Biochemist: A loop glutamate on our target, NGG1p interacting factor NIF3, is contacted by all three binding loops of the starting nanobody.

The target sequence is: MFKIIFFCPLEDTEKVKNALFEIGAGKIGNYQECCFVTKGVGQFRPIVGATPSIGKVDKLEYVDEYKVEMVCKVELIETAIKALKKSHPYEEPAYEVYKIDIYGL

The starting binder is: EVQLVESGGGLVQAGGSLRLSCAASGFTVSTSYMYWYRQAPGKQRVVVASIDKNGKISYSNSVKGRFTISRDNAKNTVYLQMNSLKPEDTAVYYCARLFFIRYSDYWHWGQGTQVTVSS

Here is the predicted structure of the unmutated complex.
């Protein structure tokens, strides 16, 4: 079993998570469309070589975003990551995949 | 380094056609947000056409049915086919790329190519 965690702009989150549900991510027993969504504040400080179009070098920046977490079966993970990349507004979505053991299941 | 080089501009009579080219280097066009903008004298730069990272195309209302954006992934090149040109289409045309990632959205611009439509 894998856990998928991704970060998304507020206005795009429903589209992206629904794309993952469509390929079968977020299923737990007889429940589908299972995820957890946390609204949070992303923080970063650009350094030399950062993009000239957002923030300034050595200035701390803050961005509202959602963190979305859902489980995904091993056989679906590659299809799920493709669906994430296709539906996500970013060319390089921020995401992680963790291998998890659902103990006692 | 990202570079965008426009070509194919020039002087054309109203009703005529031009094909603009944007040769891209330093990134892959087929998975990028690509745009054509134009700037008429004394006006703001405005979007004309776009193709998103998934290949979805959009046009401004002023050019729908007359202009066609396309790409050649093998040549890493974006095109704007401009038909039924009007004097109002006179502008500098810019190829642009939006690199849209977490915490950042930044633009790369070409130098522009002049299109002049005479009556």
């Amino acid at each position: 079993m894998f856990k998928i965690i991704f970060f998304c702009p507020l206005e795009d989150t429903e589209k992206v998570k629904n794309a993952l549900f469509e390929i079968g991510a977020g299923k737990i027993g007889n429940y589908q469309e299972c995820c957890f969504v946390t609204k949070g504040v992303g923080q970063f400080r650009p350094i030399v070589g950062a993009t000239p179009s957002i923030g300034k070098v050595d200035k701390l920046e803050y961005v509202d975003e959602y963190k979305v977490e859902m489980v995904c079966k091993v056989e679906l993970i590659e299809t799920a990551i493709k669906a994430l990349k296709k539906s996500h507004p970013y060319e390089e979505p921020a995401y992680e995949v963790y291998k998890i053991d659902i103990y006692g299941l | 380094e990202v570079q965008l080089v426009e070509s194919g501009g020039g002087l054309v009579q109203a009703g005529g056609s031009l094909r603009l080219s944007c040769a891209a280097s330093g990134f892959t066009v087929s998975t990028s947000y690509m745009y054509w903008y134009r700037q008429a004298p004394g006006k703001q730069r405005v979007v004309v056409a776009s193709i998103d990272k998934n290949g979805k195309i959009s046009y401004s209302n002023s050019v729908k049915g007359r202009f066609t954006i396309s790409r050649d992934n093998a040549k890493n090149t974006v095109y704007l086919q401009m038909n039924s040109l009007k004097p109002e289409d006179t502008a500098v045309y810019y190829c642009a790329r939006l690199f849209f990632i977490r915490y950042s959205d930044y633009w790369h611009w070409g130098q522009g190519t002049q299109v002049t439509v005479s009556s």

Numbering runs sequentially along each chain, with no antibody scheme. How should I read the results?

Structural biologist: Every structure and binding outcome is computed rather than measured. Each trial is compared with the current lead, the best design up to that point.

Biochemist: Trial 1 is D105→E, at a CDR3 residue that only grazes target S53. Does it make the binder stick better?

Structural biologist: No, predicted binding gets worse. The variant has no reliable pose, and so faint a contact doesn't explain why.

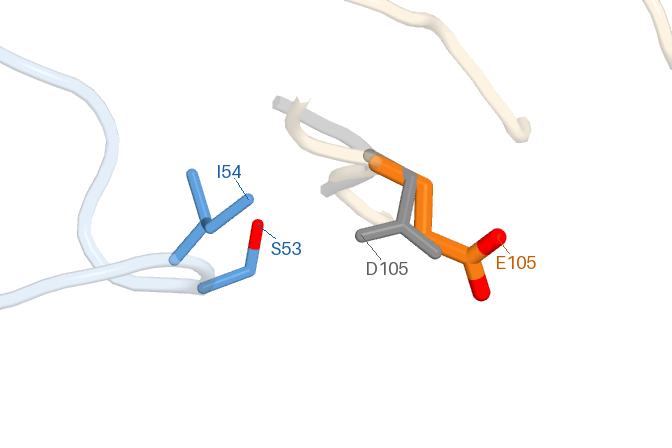
D105→E laid onto the earlier pose, with the old side chain gray, the new one orange, and target S53 and I54 blue. These views use one predicted model apiece and draw its polar contacts as dashes; the description keeps to bonds found in a majority of the models.

Biochemist: Trial 2 is K53→R in CDR2. The lysine hydrogen-bonds to the target backbone at K85, K86 and H88, and rests against P89, Y90 and E91. Which way does affinity shift?

Structural biologist: Downward, by prediction, with no dependable pose. Lysine's compact charged tip may fit the backbone oxygens at this helix end better than arginine's broad one.

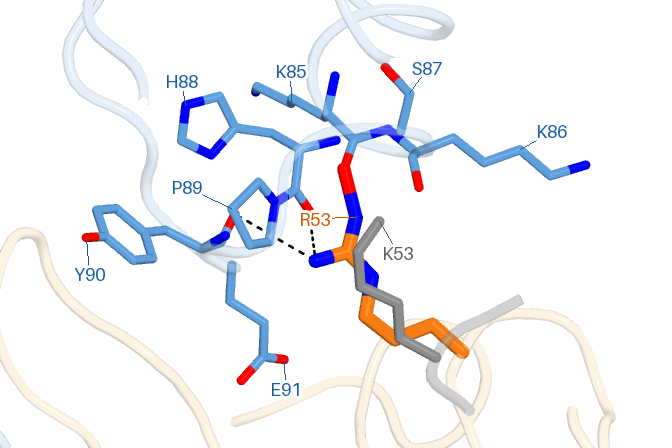
K53→R beside target residues K85 through E91.

Biochemist: Trial 3 pairs F100→V with R102→K in CDR3. F100 lies against target P89 and Y90 and bonds through its backbone to E91. Binder R102 contacts target F7, Y90 and A94 and forms a salt bridge with E65. Does this variant bind less well?

Structural biologist: Yes, less well in the prediction, and its placement is uncertain. Valine covers less surface, and lysine lacks arginine's flat bonding group; either could be responsible.

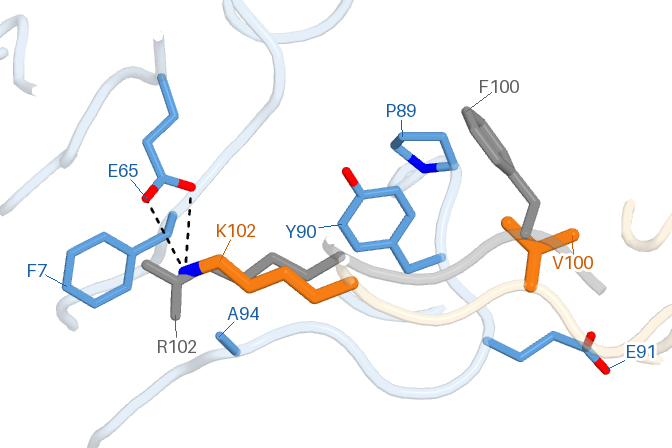
F100→V and R102→K with target F7, E65, P89, Y90, E91 and A94.

Biochemist: Trial 4 combines Y33→K and Y103→F. In CDR1, Y33 bonds to target P89's backbone and touches E91. In CDR3, Y103 covers target G42, F44 and V63 and hydrogen-bonds to E65. Do these swaps undermine the current lead?

Structural biologist: Yes, they are predicted to, and no clear pose emerges. Phenylalanine lacks the hydroxyl that could bond to target E65, but the swaps aren't separated here.

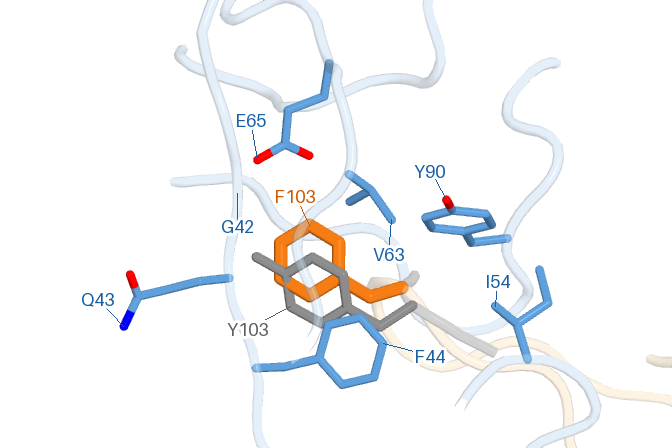
Y103→F near target G42, F44, V63 and E65.

Biochemist: Trial 5 tries F100→I and Y103→I, replacing the rings against target Y90 and F44, respectively. Is it a worse binder?

Structural biologist: Yes, it is modelled as worse, without a trustworthy pose. Branched isoleucine may substitute poorly for a flat ring at either position.

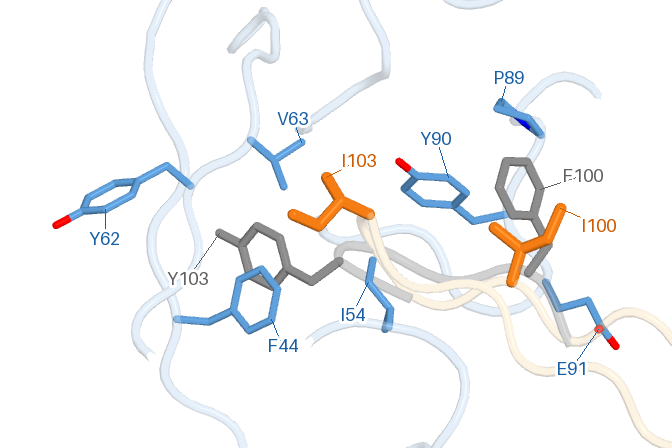
F100→I and Y103→I laid onto the earlier pose, near target F44, V63, P89 and Y90.

Biochemist: In trial 6, CDR3 carries I101→T and S104→D. The isoleucine touches target E92, and the serine hydrogen-bonds to target T51. What happens to binding?

Structural biologist: It is expected to deteriorate, and the pose is unresolved. Lost packing or an added negative charge near an acidic site could be the cause.

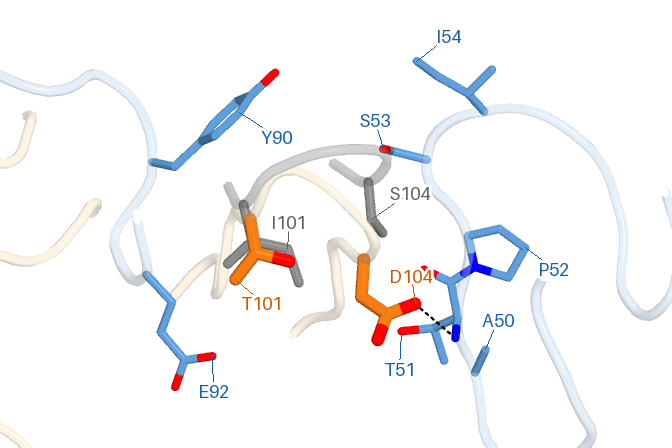
I101→T and S104→D with target T51, S53 and E92.

Biochemist: Trial 7 is Y106→T, where a CDR3 ring leans on target T51. Does the binder hold on better?

Structural biologist: Yes, predicted binding improves, and this becomes the current lead. Threonine hydrogen-bonds to target T51, suggesting that a small polar partner suits this loop better than a bulky ring.

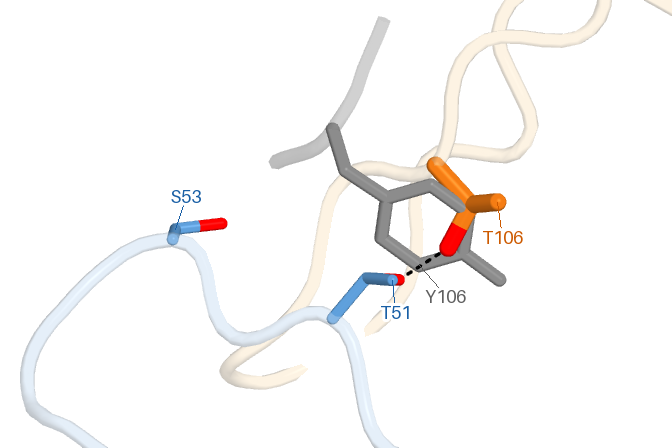
Y106→T beside target T51 and S53.

Biochemist: Trial 8 adds K53→Y and F100→Y. The lysine holds the target backbone around K86, and the phenylalanine meets target P89 and Y90. Where does affinity go?

Structural biologist: Sharply downward in the prediction, with no credible pose. Losing the lysine's backbone bonds would fit trial 2, though the swap at binder position 100 may contribute.

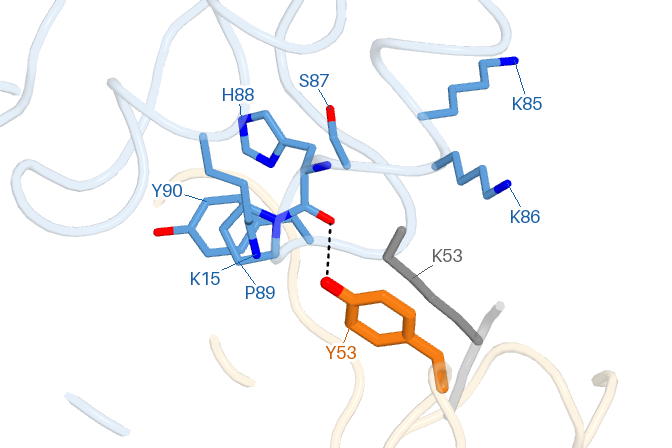
K53→Y near target K85, K86, H88 and P89.

Biochemist: Trial 9 brings L98→R and F100→R. In CDR3, L98 just brushes target E91, while F100 still rests on target P89 and Y90. Does this bind less well?

Structural biologist: No, it is predicted to bind better, and both swaps carry forward. Binder R98 hardly touches the target, whereas R100 keeps the contacts with target Y90 and E91 and bonds to P89's backbone. Binder Y103 and D105 gain backbone bonds to target S53 and T51, respectively, though binder R97 loses its salt bridge to target E91. Positive charge may suit this acidic patch, but neither swap earns the credit alone.

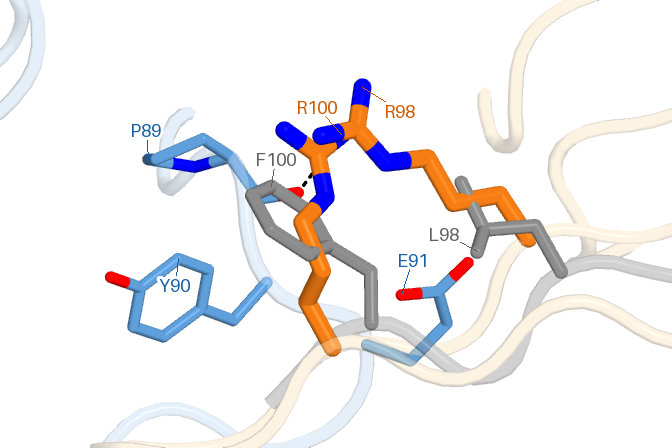
L98→R and F100→R with target P89, Y90 and E91.

Biochemist: Trial 10 combines I101→S and D105→E. I101 touches target E92; binder D105 now sits against target S53 and pairs backbones with T51. Does this undermine the current lead?

Structural biologist: No, it builds on it, with better computed binding, so both swaps stay. The new residues keep the same contacts, while binder Y33 loses its hold on target P89 and E91. Those contacts don't explain the gain.

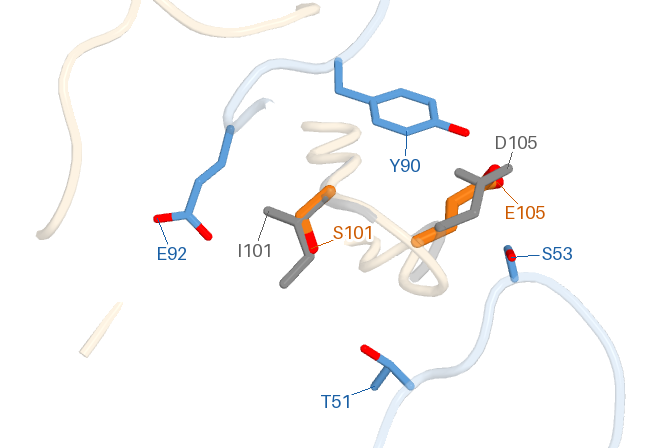
I101→S and D105→E with target T51, S53, Y90 and E92.

Biochemist: Trial 11 reverses one swap, E105→D, at that contact with target T51 and S53. Is the variant worse?

Structural biologist: Yes, predicted binding is worse. Aspartate loses both contacts and merely skims target I54, and binder Y103 loses its backbone pairing with target S53. Glutamate's length may help seat the loop, though trial 1 shows that the preference depends on the surrounding sequence.

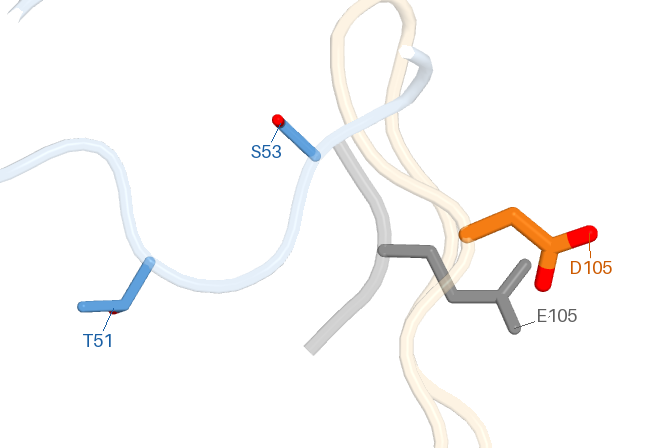
E105→D beside target T51 and S53.

Biochemist: Trial 12 puts E105→Q at the same contact. What becomes of binding?

Structural biologist: It is predicted to deteriorate greatly. Glutamine leaves target T51 and S53, scarcely reaching Y90, and binder R100 loses its bond to target P89. With length preserved, charge seems to matter too, although the glutamate shows no salt bridge.

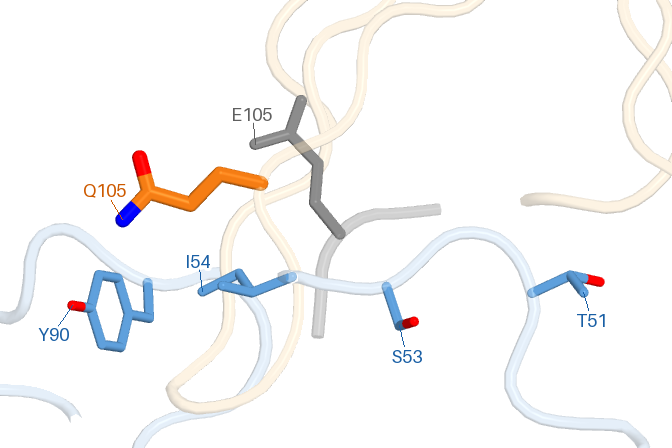
E105→Q with target T51, S53, I54 and Y90.

Biochemist: Trial 13 is F99→L with S101→T. Both CDR3 residues touch target E92, and the phenylalanine also covers target E91. Does the binder stick better?

Structural biologist: No, modelled binding is far worse. Both still touch target E92, but leucine misses E91. Binder R98 gains a salt bridge there, while binder Y103 loses contacts with target G42, S53 and E65. Either swap may shift CDR3.

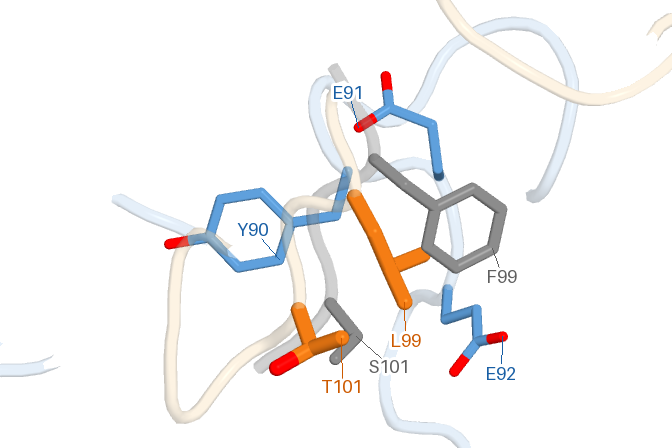
F99→L and S101→T against target Y90, E91 and E92.

Biochemist: Trial 14 is Y33→G, removing a ring that now only grazes target E91. Which direction does affinity take?

Structural biologist: Neither; predicted affinity is about the same, and the current lead stays. Glycine makes similarly faint contact, so the ring apparently contributes little here.

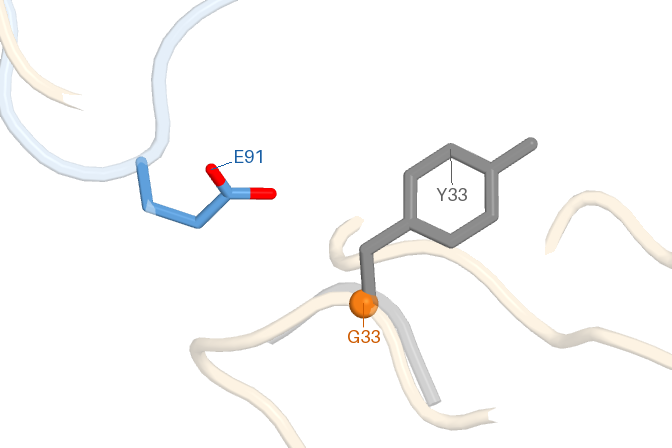
Y33→G near target E91.

Biochemist: Trial 15 is Y103→N. The tyrosine covers target G42, F44 and V63, bonds to E65 and pairs backbones with S53. Does the variant bind less well?

Structural biologist: Yes, according to the prediction. Asparagine retains target F44 and S53 but loses G42, V63 and E65. It is probably too short to span those strands.

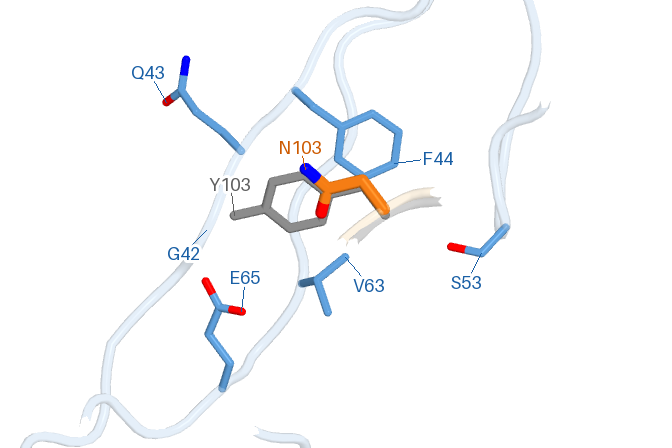
Y103→N with target G42, F44, S53, V63 and E65.

Biochemist: Trial 16 joins Y33→W with N54→H. Y33 hardly meets target E91, while CDR2's N54 rests on target K86 and bonds to its backbone. Do these undercut the current lead?

Structural biologist: Yes, computed binding weakens. Yet binder W33 bonds through its backbone to target E91, and binder H54 bonds to the target backbone at K86 and S87. Added bulk or lost packing on target K86 might outweigh the new bonds.

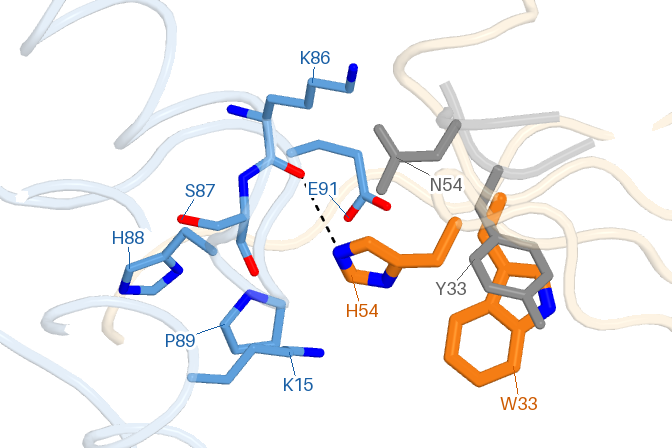
Y33→W and N54→H near target K86, S87 and E91.

Biochemist: Trial 17 is Y33→K alone, at that glancing contact with target E91. Is it worse?

Structural biologist: No, it is predicted to be better and becomes the current lead. Lysine barely reaches target E91 either, so direct contacts don't explain it; longer-range attraction might. This casts suspicion on Y103→F in trial 4, although the background differs.

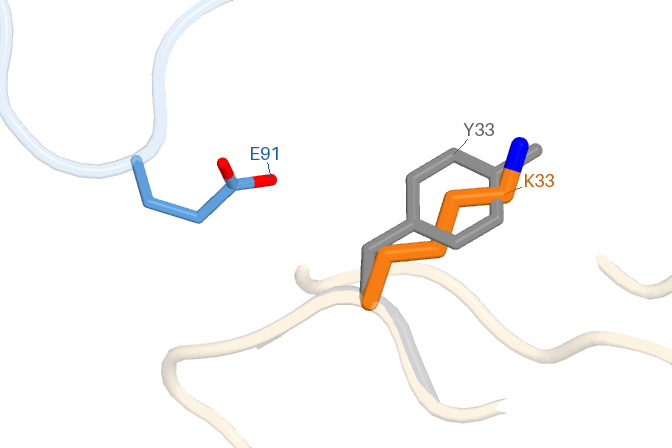
Y33→K near target E91.

Biochemist: Trial 18 is N54→G, removing the side chain against target K86. What happens to binding?

Structural biologist: It is expected to decline. Glycine makes no lasting contact, and neighbouring binder K53 trades its backbone partner at target K86 for Y90. Asparagine probably helps seat CDR2 at the helix end.

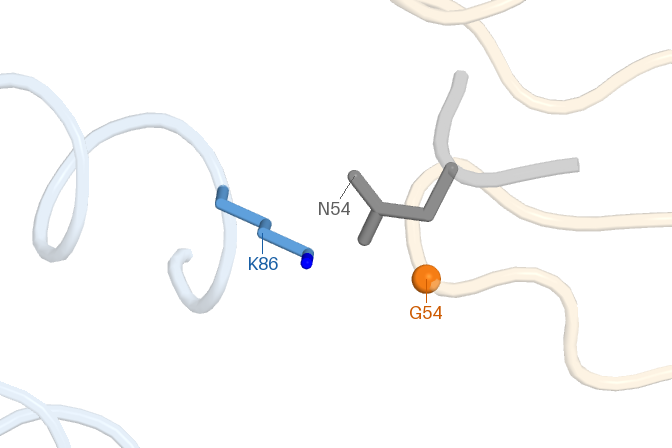
N54→G beside target K86.

Biochemist: Which design comes out best overall?

Structural biologist: The one from trial 17, carrying Y33→K, L98→R, F100→R, I101→S, D105→E and Y106→T. Its predicted binding is far better than the start's, and its interface is modelled with confidence.

Its sequence is: EVQLVESGGGLVQAGGSLRLSCAASGFTVSTSKMYWYRQAPGKQRVVVASIDKNGKISYSNSVKGRFTISRDNAKNTVYLQMNSLKPEDTAVYYCARRFRSRYSETWHWGQGTQVTVSS

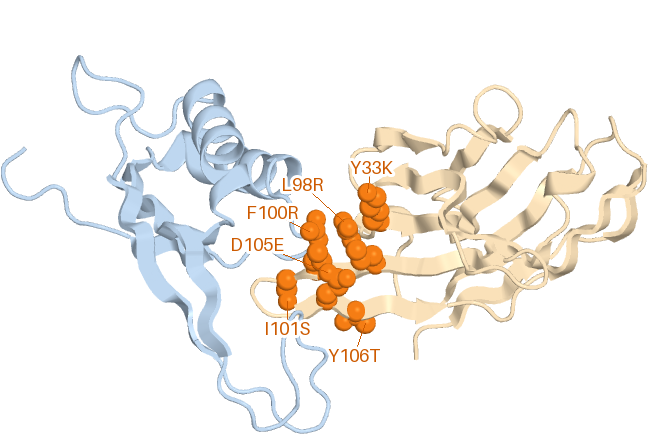
The whole final complex, with the target pale blue, the binder pale orange and side chains that differ from the start as orange spheres.

Biochemist: So what does this target want from a binder?

Structural biologist: In CDR2, the predictions favor lysine at 53 and asparagine at 54, bonding to the target backbone around K86. CDR3 carries most of the remaining interface. There they favor F99 over target E91 and E92, R100 along target P89 to E92, and R102 bridging to target E65. Binder position 103 does best as tyrosine across target G42 and F44, while binder S104, E105 and T106 supply hydrogen bonds to target T51.

Positive charge near target E91 also seems welcome, though only Y33→K tests that alone; binder R98, R100 and S101 all arrive in paired swaps. The predictions argue against enlarging binder K53, stripping N54, shrinking Y103, or shortening or neutralizing E105 in this loop. As position 105 shows, a swap that loses in one sequence can be favored in another.